Biochemist: What are we starting from, and how does it sit?

The target is chaoptin from an unclassified Rotaria, possibly just one domain of it: MNDPVTLSSDLPNLQVLNLANNKLQGNIFQPTLVYIRELYLRNNSLTSMDGIGKHKSLQRLDLDSNQISSIPLEIMKLSSTLKEITMNNNLLNHIPYQMTNMGSLESFSVGRNNFTSGEREYLIKLFSSSPVKLYFSN

The starting design is a 76-residue minibinder: MSRLKKLLEKGIMTKEEADAYASMSVEERVKLLLKLGERIEEKRKDEKNWTPRLYLNEKGEMEIFVIKDGKVERLA

Here is the predicted structure of the unmutated complex.
């Protein structure tokens, strides 16, 4: 039997989970992490962040060095809580323009992805009038 | 094994789990880490203003901390 991570509670006091530098694959955004404030997942083999919008308490998300190719629009559900997201060294070729309106987001790092130079220039201009600091270097 | 001593002493981790740890996959270790978190929550269910921090480091070892009133206790 494949044992999913099944918990009898939602871990209401768990605020920090660090799983960096492991060989995690696919998607790990399960309902049992909904109270997490800081989630460190750098240097894994994750391919999806679907379900991220359920983690309403999330403030810091480190997804550096994974294989994620898109950011789902549900990220906007974190507009009032997410302060920092790093996605350097992934497979992104686009960023939802709506993220310019994420009210708590201070820092957004997307260096070493699959943006064309034209898309990079567009995104720099798009975010220049936003309080969100978009970083293409890391 | 000294990294797991407090977890065993506090009844958070079983001896069977500790003996099997070295053979666990990364997925099994993550599942165990979260299960230990659940047990810590249960043991501390009447306490307020505390938070655990759960890590699985790059060597595959669990690091577990409890923070209460600005003080940090390392469990593993």
């Amino acid at each position: 039997m494949n044992d999913p991570v099944t918990l009898s509670s939602d871990l209401p006091n768990l605020q920090v989970l660090n799983l960096a530098n492991n060989k995690l694959q696919g998607n790990i955004f399960q309902p049992t992490l909904v109270y997490i404030r800081e989630l460190y997942l750098r240097n894994n083999s994750l391919t999806s962040m679907d379900g991220i919008g359920k983690h309403k308490s999330l403030q810091r998300l480190d997804l550096d060095s994974n294989q994620i190719s898109s950011i789902p629009l549900e990220i906007m559900k974190l507009s009032s809580t997410l302060k920092e997201i790093t996605m350097n060294n992934n497979l992104l070729n686009h960023i939802p323009y709506q993220m310019t309106n994420m009210g708590s987001l201070e820092s957004f790092s997307v260096g070493r992805n699959n943006f064309t130079s034209g898309e990079r220039e567009y995104l720099i201009k798009l975010f220049s009038s936003s309080p969100v600091k978009l970083y293409f270097s890391n | 094994m000294s990294r797991l001593k407090k977890l065993l002493e506090k009844g958070i981790m079983t001896k069977e789990e500790a003996d099997a740890y070295a053979s666990m996959s990364v997925e099994e270790r993550v599942k165990l880490l979260l299960k230990l978190g659940e047990r810590i929550e249960e043991k501390r269910k009447d306490e307020k203003n505390w938070t655990p921090r759960l890590y699985l480091n790059e060597k595959g070892e669990m690091e577990i901390f409890v923070i209460k009133d600005g003080k940090v206790e390392r469990l593993a």

Structural biologist: Every structure here is a model, and every effect on binding is calculated rather than measured. The binder's first strand pairs with the target's V16 and N18 through the backbones of L54 and L56. Alongside, its third helix sets V30, L34 and E38 against the target's L19, L17 and L11, while binder E41 and W50 meet target N13.

Biochemist: The first candidate has L54V, N57S and E58Q, in and just past that strand. What happens?

Structural biologist: Besides its backbone pairing, L54 rests against target L14. N57 grazes target A20 and N22, and E58 touches N21. The candidate is a poorer predicted binder, with no dependable placement on the target. Valine may be too short to reach L14, but the substitutions can't be separated.

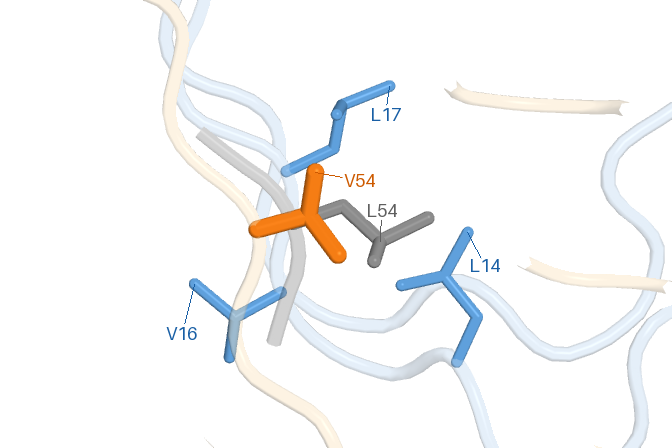
Binder L54V near target L14, V16 and L17, with the old side chain gray, the new one orange and target residues blue. Dashes in these pictures mark polar contacts in a single prediction; only those that persist from model to model count as bonds in the text.

Biochemist: What about W50R alone?

Structural biologist: W50, in the loop before the strand, lies against target N13. Computed binding goes down, and the docking becomes uncertain. A flexible, charged arginine probably can't replace the broad ring surface that tryptophan offers the asparagine.

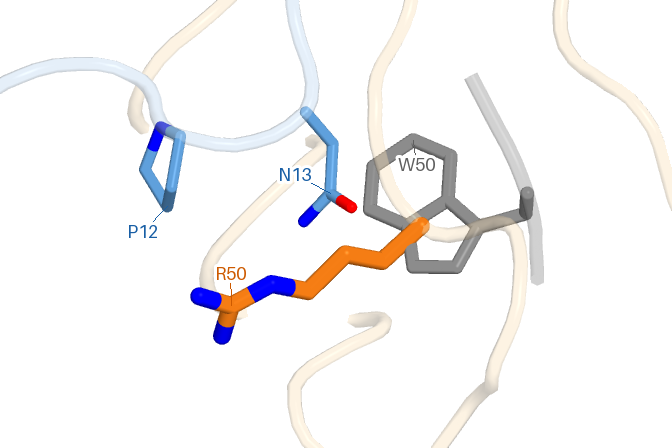
Binder W50R, overlaid on the earlier design's pose, near target P12 and N13.

Biochemist: And V30F, L56I and N57F?

Structural biologist: Helix residue V30 contacts target L19. On the strand, L56 lies against target N22 and makes backbone hydrogen bonds to N18 and N22, while N57 is peripheral. This candidate is predicted to bind far more weakly. Its position is unreliable, so crowding by the new rings is only a guess.

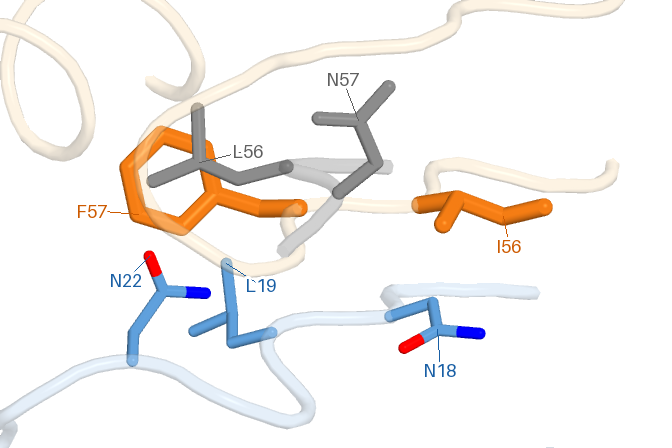
Binder L56I and N57F, overlaid on the earlier design's pose, near target N18, L19 and N22.

Biochemist: How do E27R, W50F and L56K fare?

Structural biologist: E27, on the third helix, just brushes target K23; W50 and L56 meet target N13 and N22. Computed binding drops steeply, and no clear arrangement emerges. Arginine near K23 could repel it, phenylalanine offers a smaller ring, and lysine brings charge near target L19. Any of these might contribute.

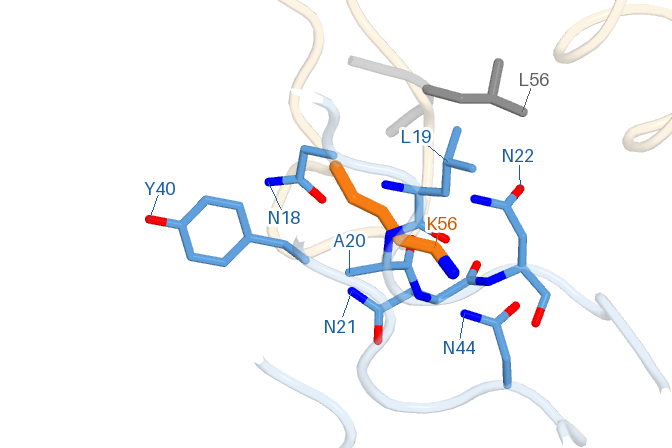
Binder L56K, overlaid on the earlier design's pose, with target residues including N18, L19 and N22.

Biochemist: What does R29K do?

Structural biologist: R29 is on the third helix, without a consistent target contact. The candidate is a better predicted binder and becomes the incumbent, the design to beat. Lysine keeps the positive charge and makes no consistent contact either, so the interface doesn't explain the gain.

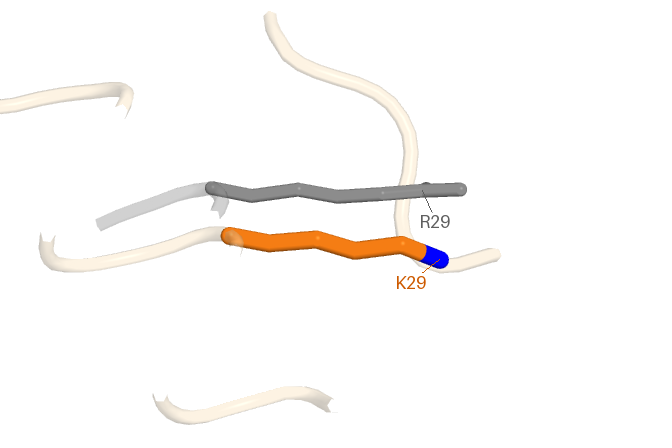
Binder R29K, with no target residue close enough to be drawn.

Biochemist: With K29 carried forward, what about K35H?

Structural biologist: K35, farther along that helix, also has no regular partner on the target. Predicted binding is essentially unchanged, so the incumbent stays. Histidine only skims target T6, probably too lightly to matter.

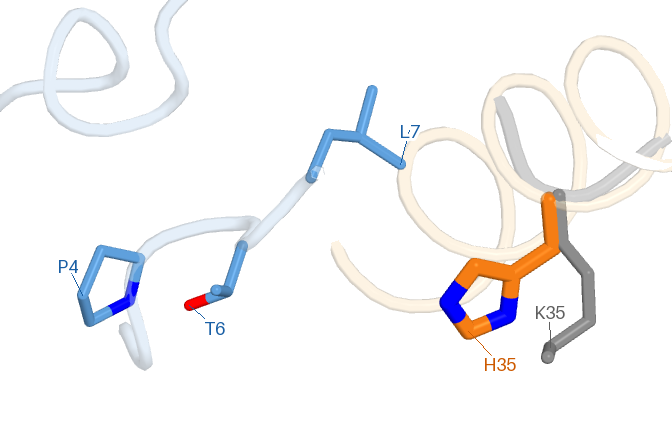
Binder K35H near target P4, T6 and L7.

Biochemist: And W50M?

Structural biologist: This replaces the ring against target N13 with a flexible, nonpolar chain. The candidate is predicted to bind more weakly. Methionine hardly reaches N13, and hydrogen bonds from binder E41 to that residue and from T51 to its backbone disappear. Since arginine also loses here, tryptophan's size and shape may help organize this corner.

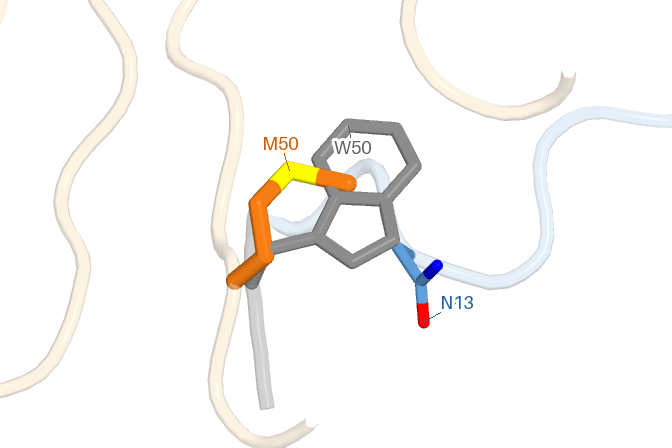
Binder W50M beside target N13.

Biochemist: What comes of L34F, Y55L and L56M?

Structural biologist: Helix residue L34 contacts target L17, while strand residues Y55 and L56 lie against target N18 and N22. This is a much poorer predicted binder, and the model can't place it reliably. Reshaping helix and strand contacts together may spoil the fit, but no single substitution can be blamed.

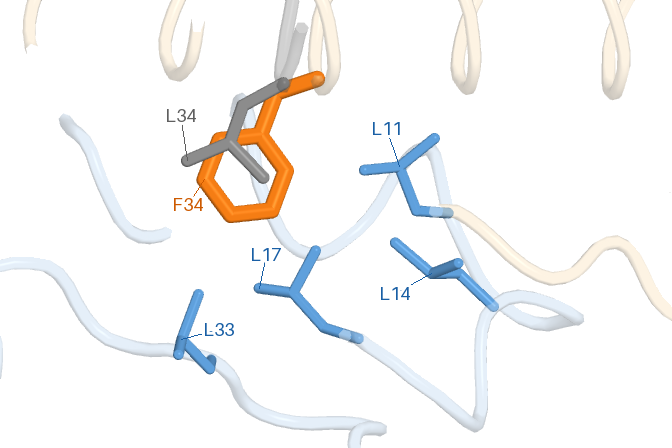
Binder L34F near target L11, L14, L17 and L33.

Biochemist: How about R53F?

Structural biologist: R53, on the strand, leans against target V16. Computed binding falls. Phenylalanine still touches V16, but binder T51 loses its hydrogen bond to the backbone of target N13. That suggests a small disturbance along the strand, with the added hydrophobicity bringing no net benefit.

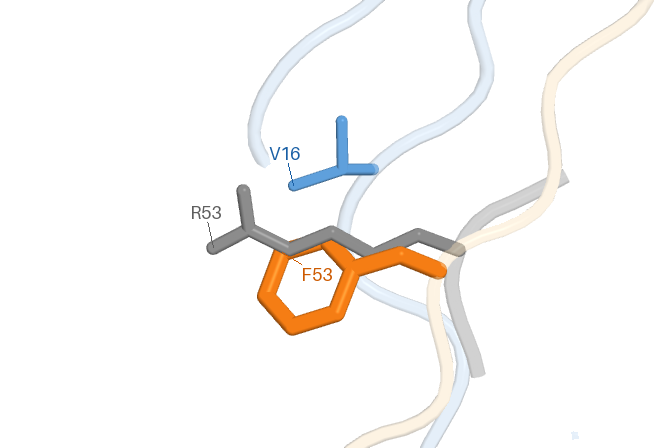
Binder R53F beside target V16.

Biochemist: Suppose we combine L34M, E38R and L54F?

Structural biologist: The old residues each touch a target leucine: L17, L11 and L14, respectively. Computed binding holds about level, and the incumbent remains. M34 spreads across target L11, L14, L17 and L33, R38 reaches S9 as well as L11, and F54 keeps the L14 contact and backbone pairing. Binder L56 gains target L19, but E41 loses its hydrogen bond to the L14 backbone. Gains and losses may cancel.

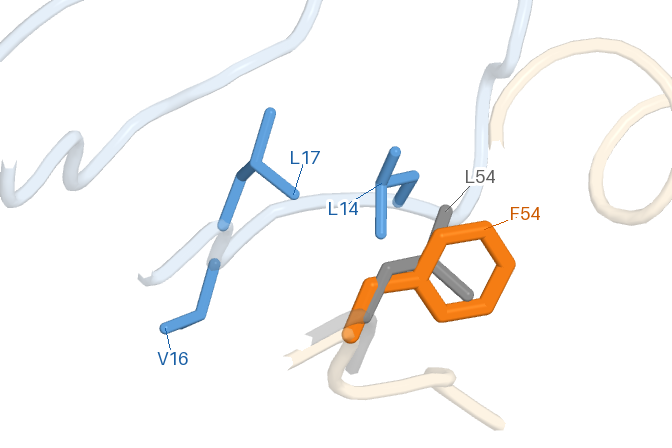
Binder L54F near target L14, V16 and L17.

Biochemist: What about S2H, R44M and P52L?

Structural biologist: S2 and R44, on the first and third helices, have no lasting target contacts. P52, early in the strand, rests against target N13 and L14. The candidate is predicted to bind far more tightly and becomes the incumbent, so all three substitutions join K29.

L52 keeps the L14 contact and forms backbone hydrogen bonds with target N13 and Q15, although binder E41 and T51 lose their bonds to the backbones of L14 and N13. Proline lacks a backbone NH, so replacing it plausibly lets the strand pairing extend. H2 and M44 still don't engage the target, but their share of the gain isn't isolated.

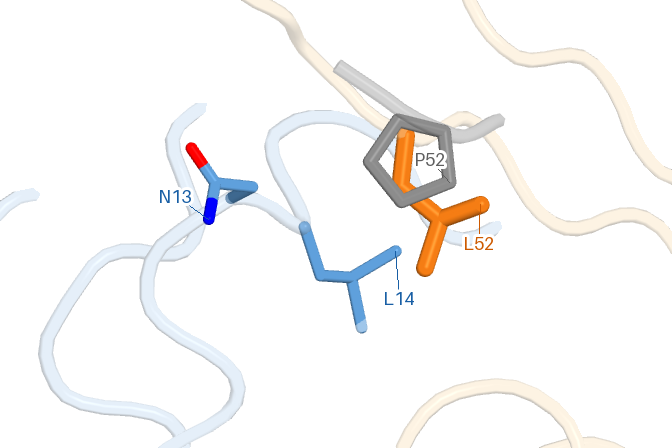
Binder P52L beside target N13 and L14.

Biochemist: From there, what do L34M, L52N and L56V give?

Structural biologist: In the incumbent, L34 touches target L7 and L17, L52 touches L14, and L56 touches N22. Computed binding goes down sharply. M34 keeps its partners, and the backbone bonds at 52 and 56 survive. However, N52 loses the L14 contact, V56 trades side-chain contact with N22 for L19, and binder E38 comes near the similarly charged target D10. Backbone pairing alone seems insufficient; nonpolar contact with L14 may matter too, though these effects are entangled.

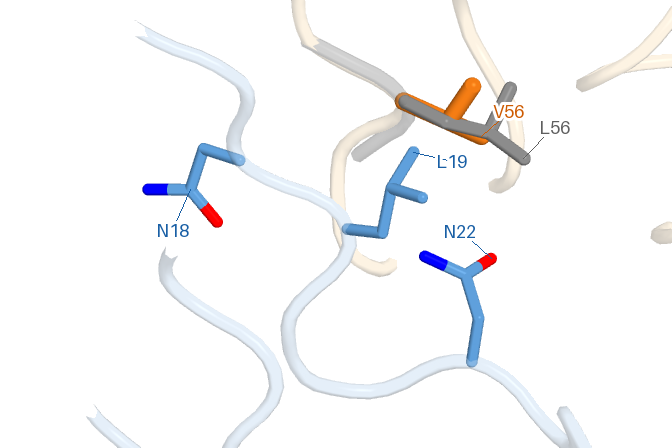
Binder L56V near target N18, L19 and N22.

Biochemist: And replacing glutamates, with E38L, E41L and E58K?

Structural biologist: On the helix, E38 touches target L11, while E41 spans L11, P12 and N13 and hydrogen-bonds to the N13 backbone. Loop residue E58 meets target N21. The result is a far poorer predicted binder, and it shifts on the target. Both new leucines contact target Y35, with L41 also meeting Q15, while K58 stays by N21. Binder L34 picks up target T32, L33 and Y35, and V26 leaves N22. The glutamates may help keep the helix in register, since a leucine side chain can't make E41's hydrogen bond.

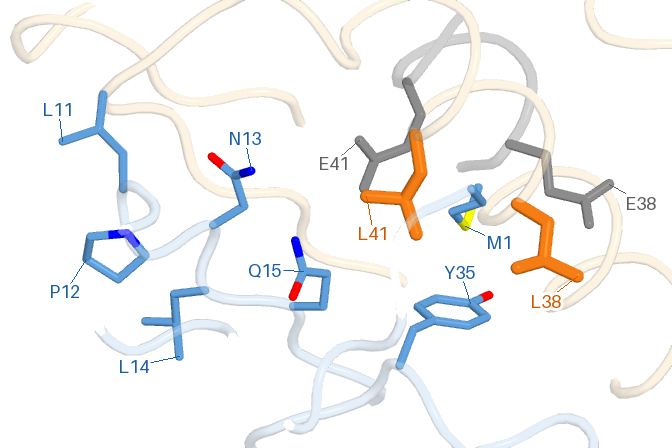
Binder E41L and E38L with target residues including L11, N13, Q15 and Y35.

Biochemist: Where do E41V, R53L and Y55F lead?

Structural biologist: E41 has that hydrogen bond to target N13, and R53 and Y55 lie against target V16 and N18. Weaker binding is predicted. L53 and F55 keep their partners, while V41 retains L11 and P12 but loses N13. As with leucine at 41, the missing polar contact is a plausible cause, though neither candidate isolates it.

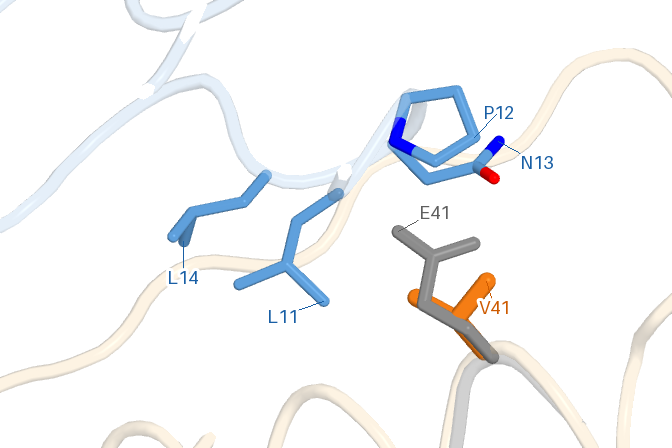
Binder E41V near target L11, P12, N13 and L14.

Biochemist: What about R53W?

Structural biologist: Again the arginine against target V16 is replaced. Predicted binding stays about the same, so the incumbent keeps R53. Tryptophan preserves the V16 contact and adds no new partner. Phenylalanine lost ground here, but in a design that still had P52, so either the ring or its surroundings could explain the difference.

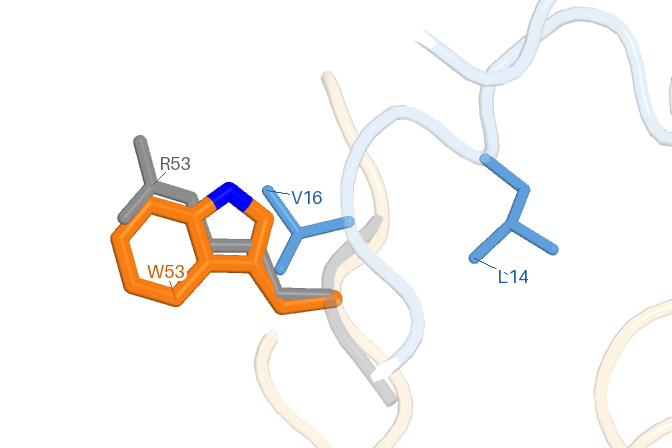
Binder R53W near target L14 and V16.

Biochemist: And V26I, L56F and E58S?

Structural biologist: Helix residue V26 touches target N22 and L24, while L56 and E58 meet N22 and N21. Computed binding declines. F56 keeps its backbone bonds and adds target L19, S58 still touches N21, and Y55 gains V16, but I26 only grazes its partners. The larger ring may ease the helix away, though that is uncertain with combined substitutions.

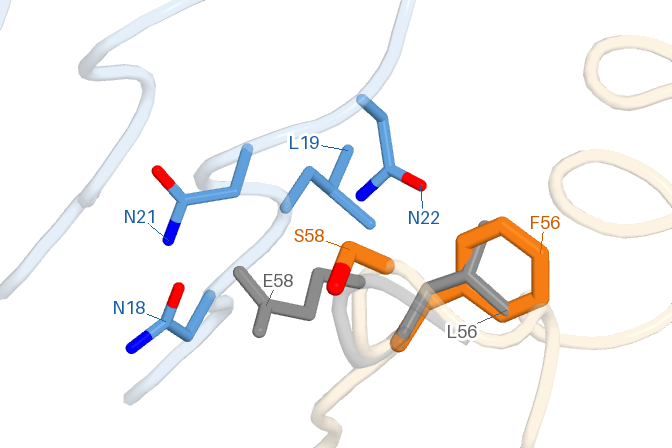
Binder L56F and E58S near target N18, L19, N21 and N22.

Biochemist: Which design comes out best overall?

Structural biologist: The one with S2H, R29K, R44M and P52L. Its interface is modelled with confidence, and it is predicted to bind far more tightly than the starting design.

Its sequence is: MHRLKKLLEKGIMTKEEADAYASMSVEEKVKLLLKLGERIEEKMKDEKNWTLRLYLNEKGEMEIFVIKDGKVERLA

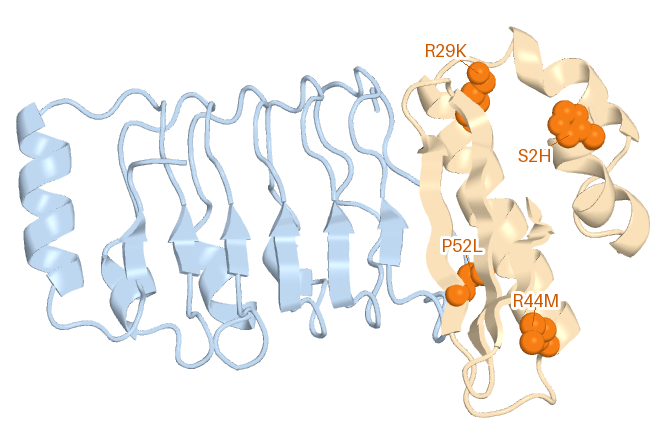
The whole final complex, with the target pale blue, the binder pale orange and side chains that differ from the start as orange spheres.

Biochemist: So what does this target want from a binder?

Structural biologist: The predictions favor a strand whose backbone, at 52, 54 and 56, pairs with the target from N13 to N18. Leucine suits those positions, covering target L14 and N22, with Y55 against N18. Position 52 appears to need both a backbone NH and a nonpolar side chain. Beside the strand, the helix's aliphatic V26, V30 and L34 cover target L24, L19, L17 and L7. Around target N13, the models prefer tryptophan at 50 and a hydrogen-bonding glutamate at 41.

They argue against replacing W50 with a flexible chain, putting proline or asparagine at 52, or making 41 hydrophobic, and rings at 53 bring no gain. Every candidate that replaces L56 is also a poorer predicted binder, though always with other substitutions present. The favored design extends the strand pairing while preserving the side-chain fit around it.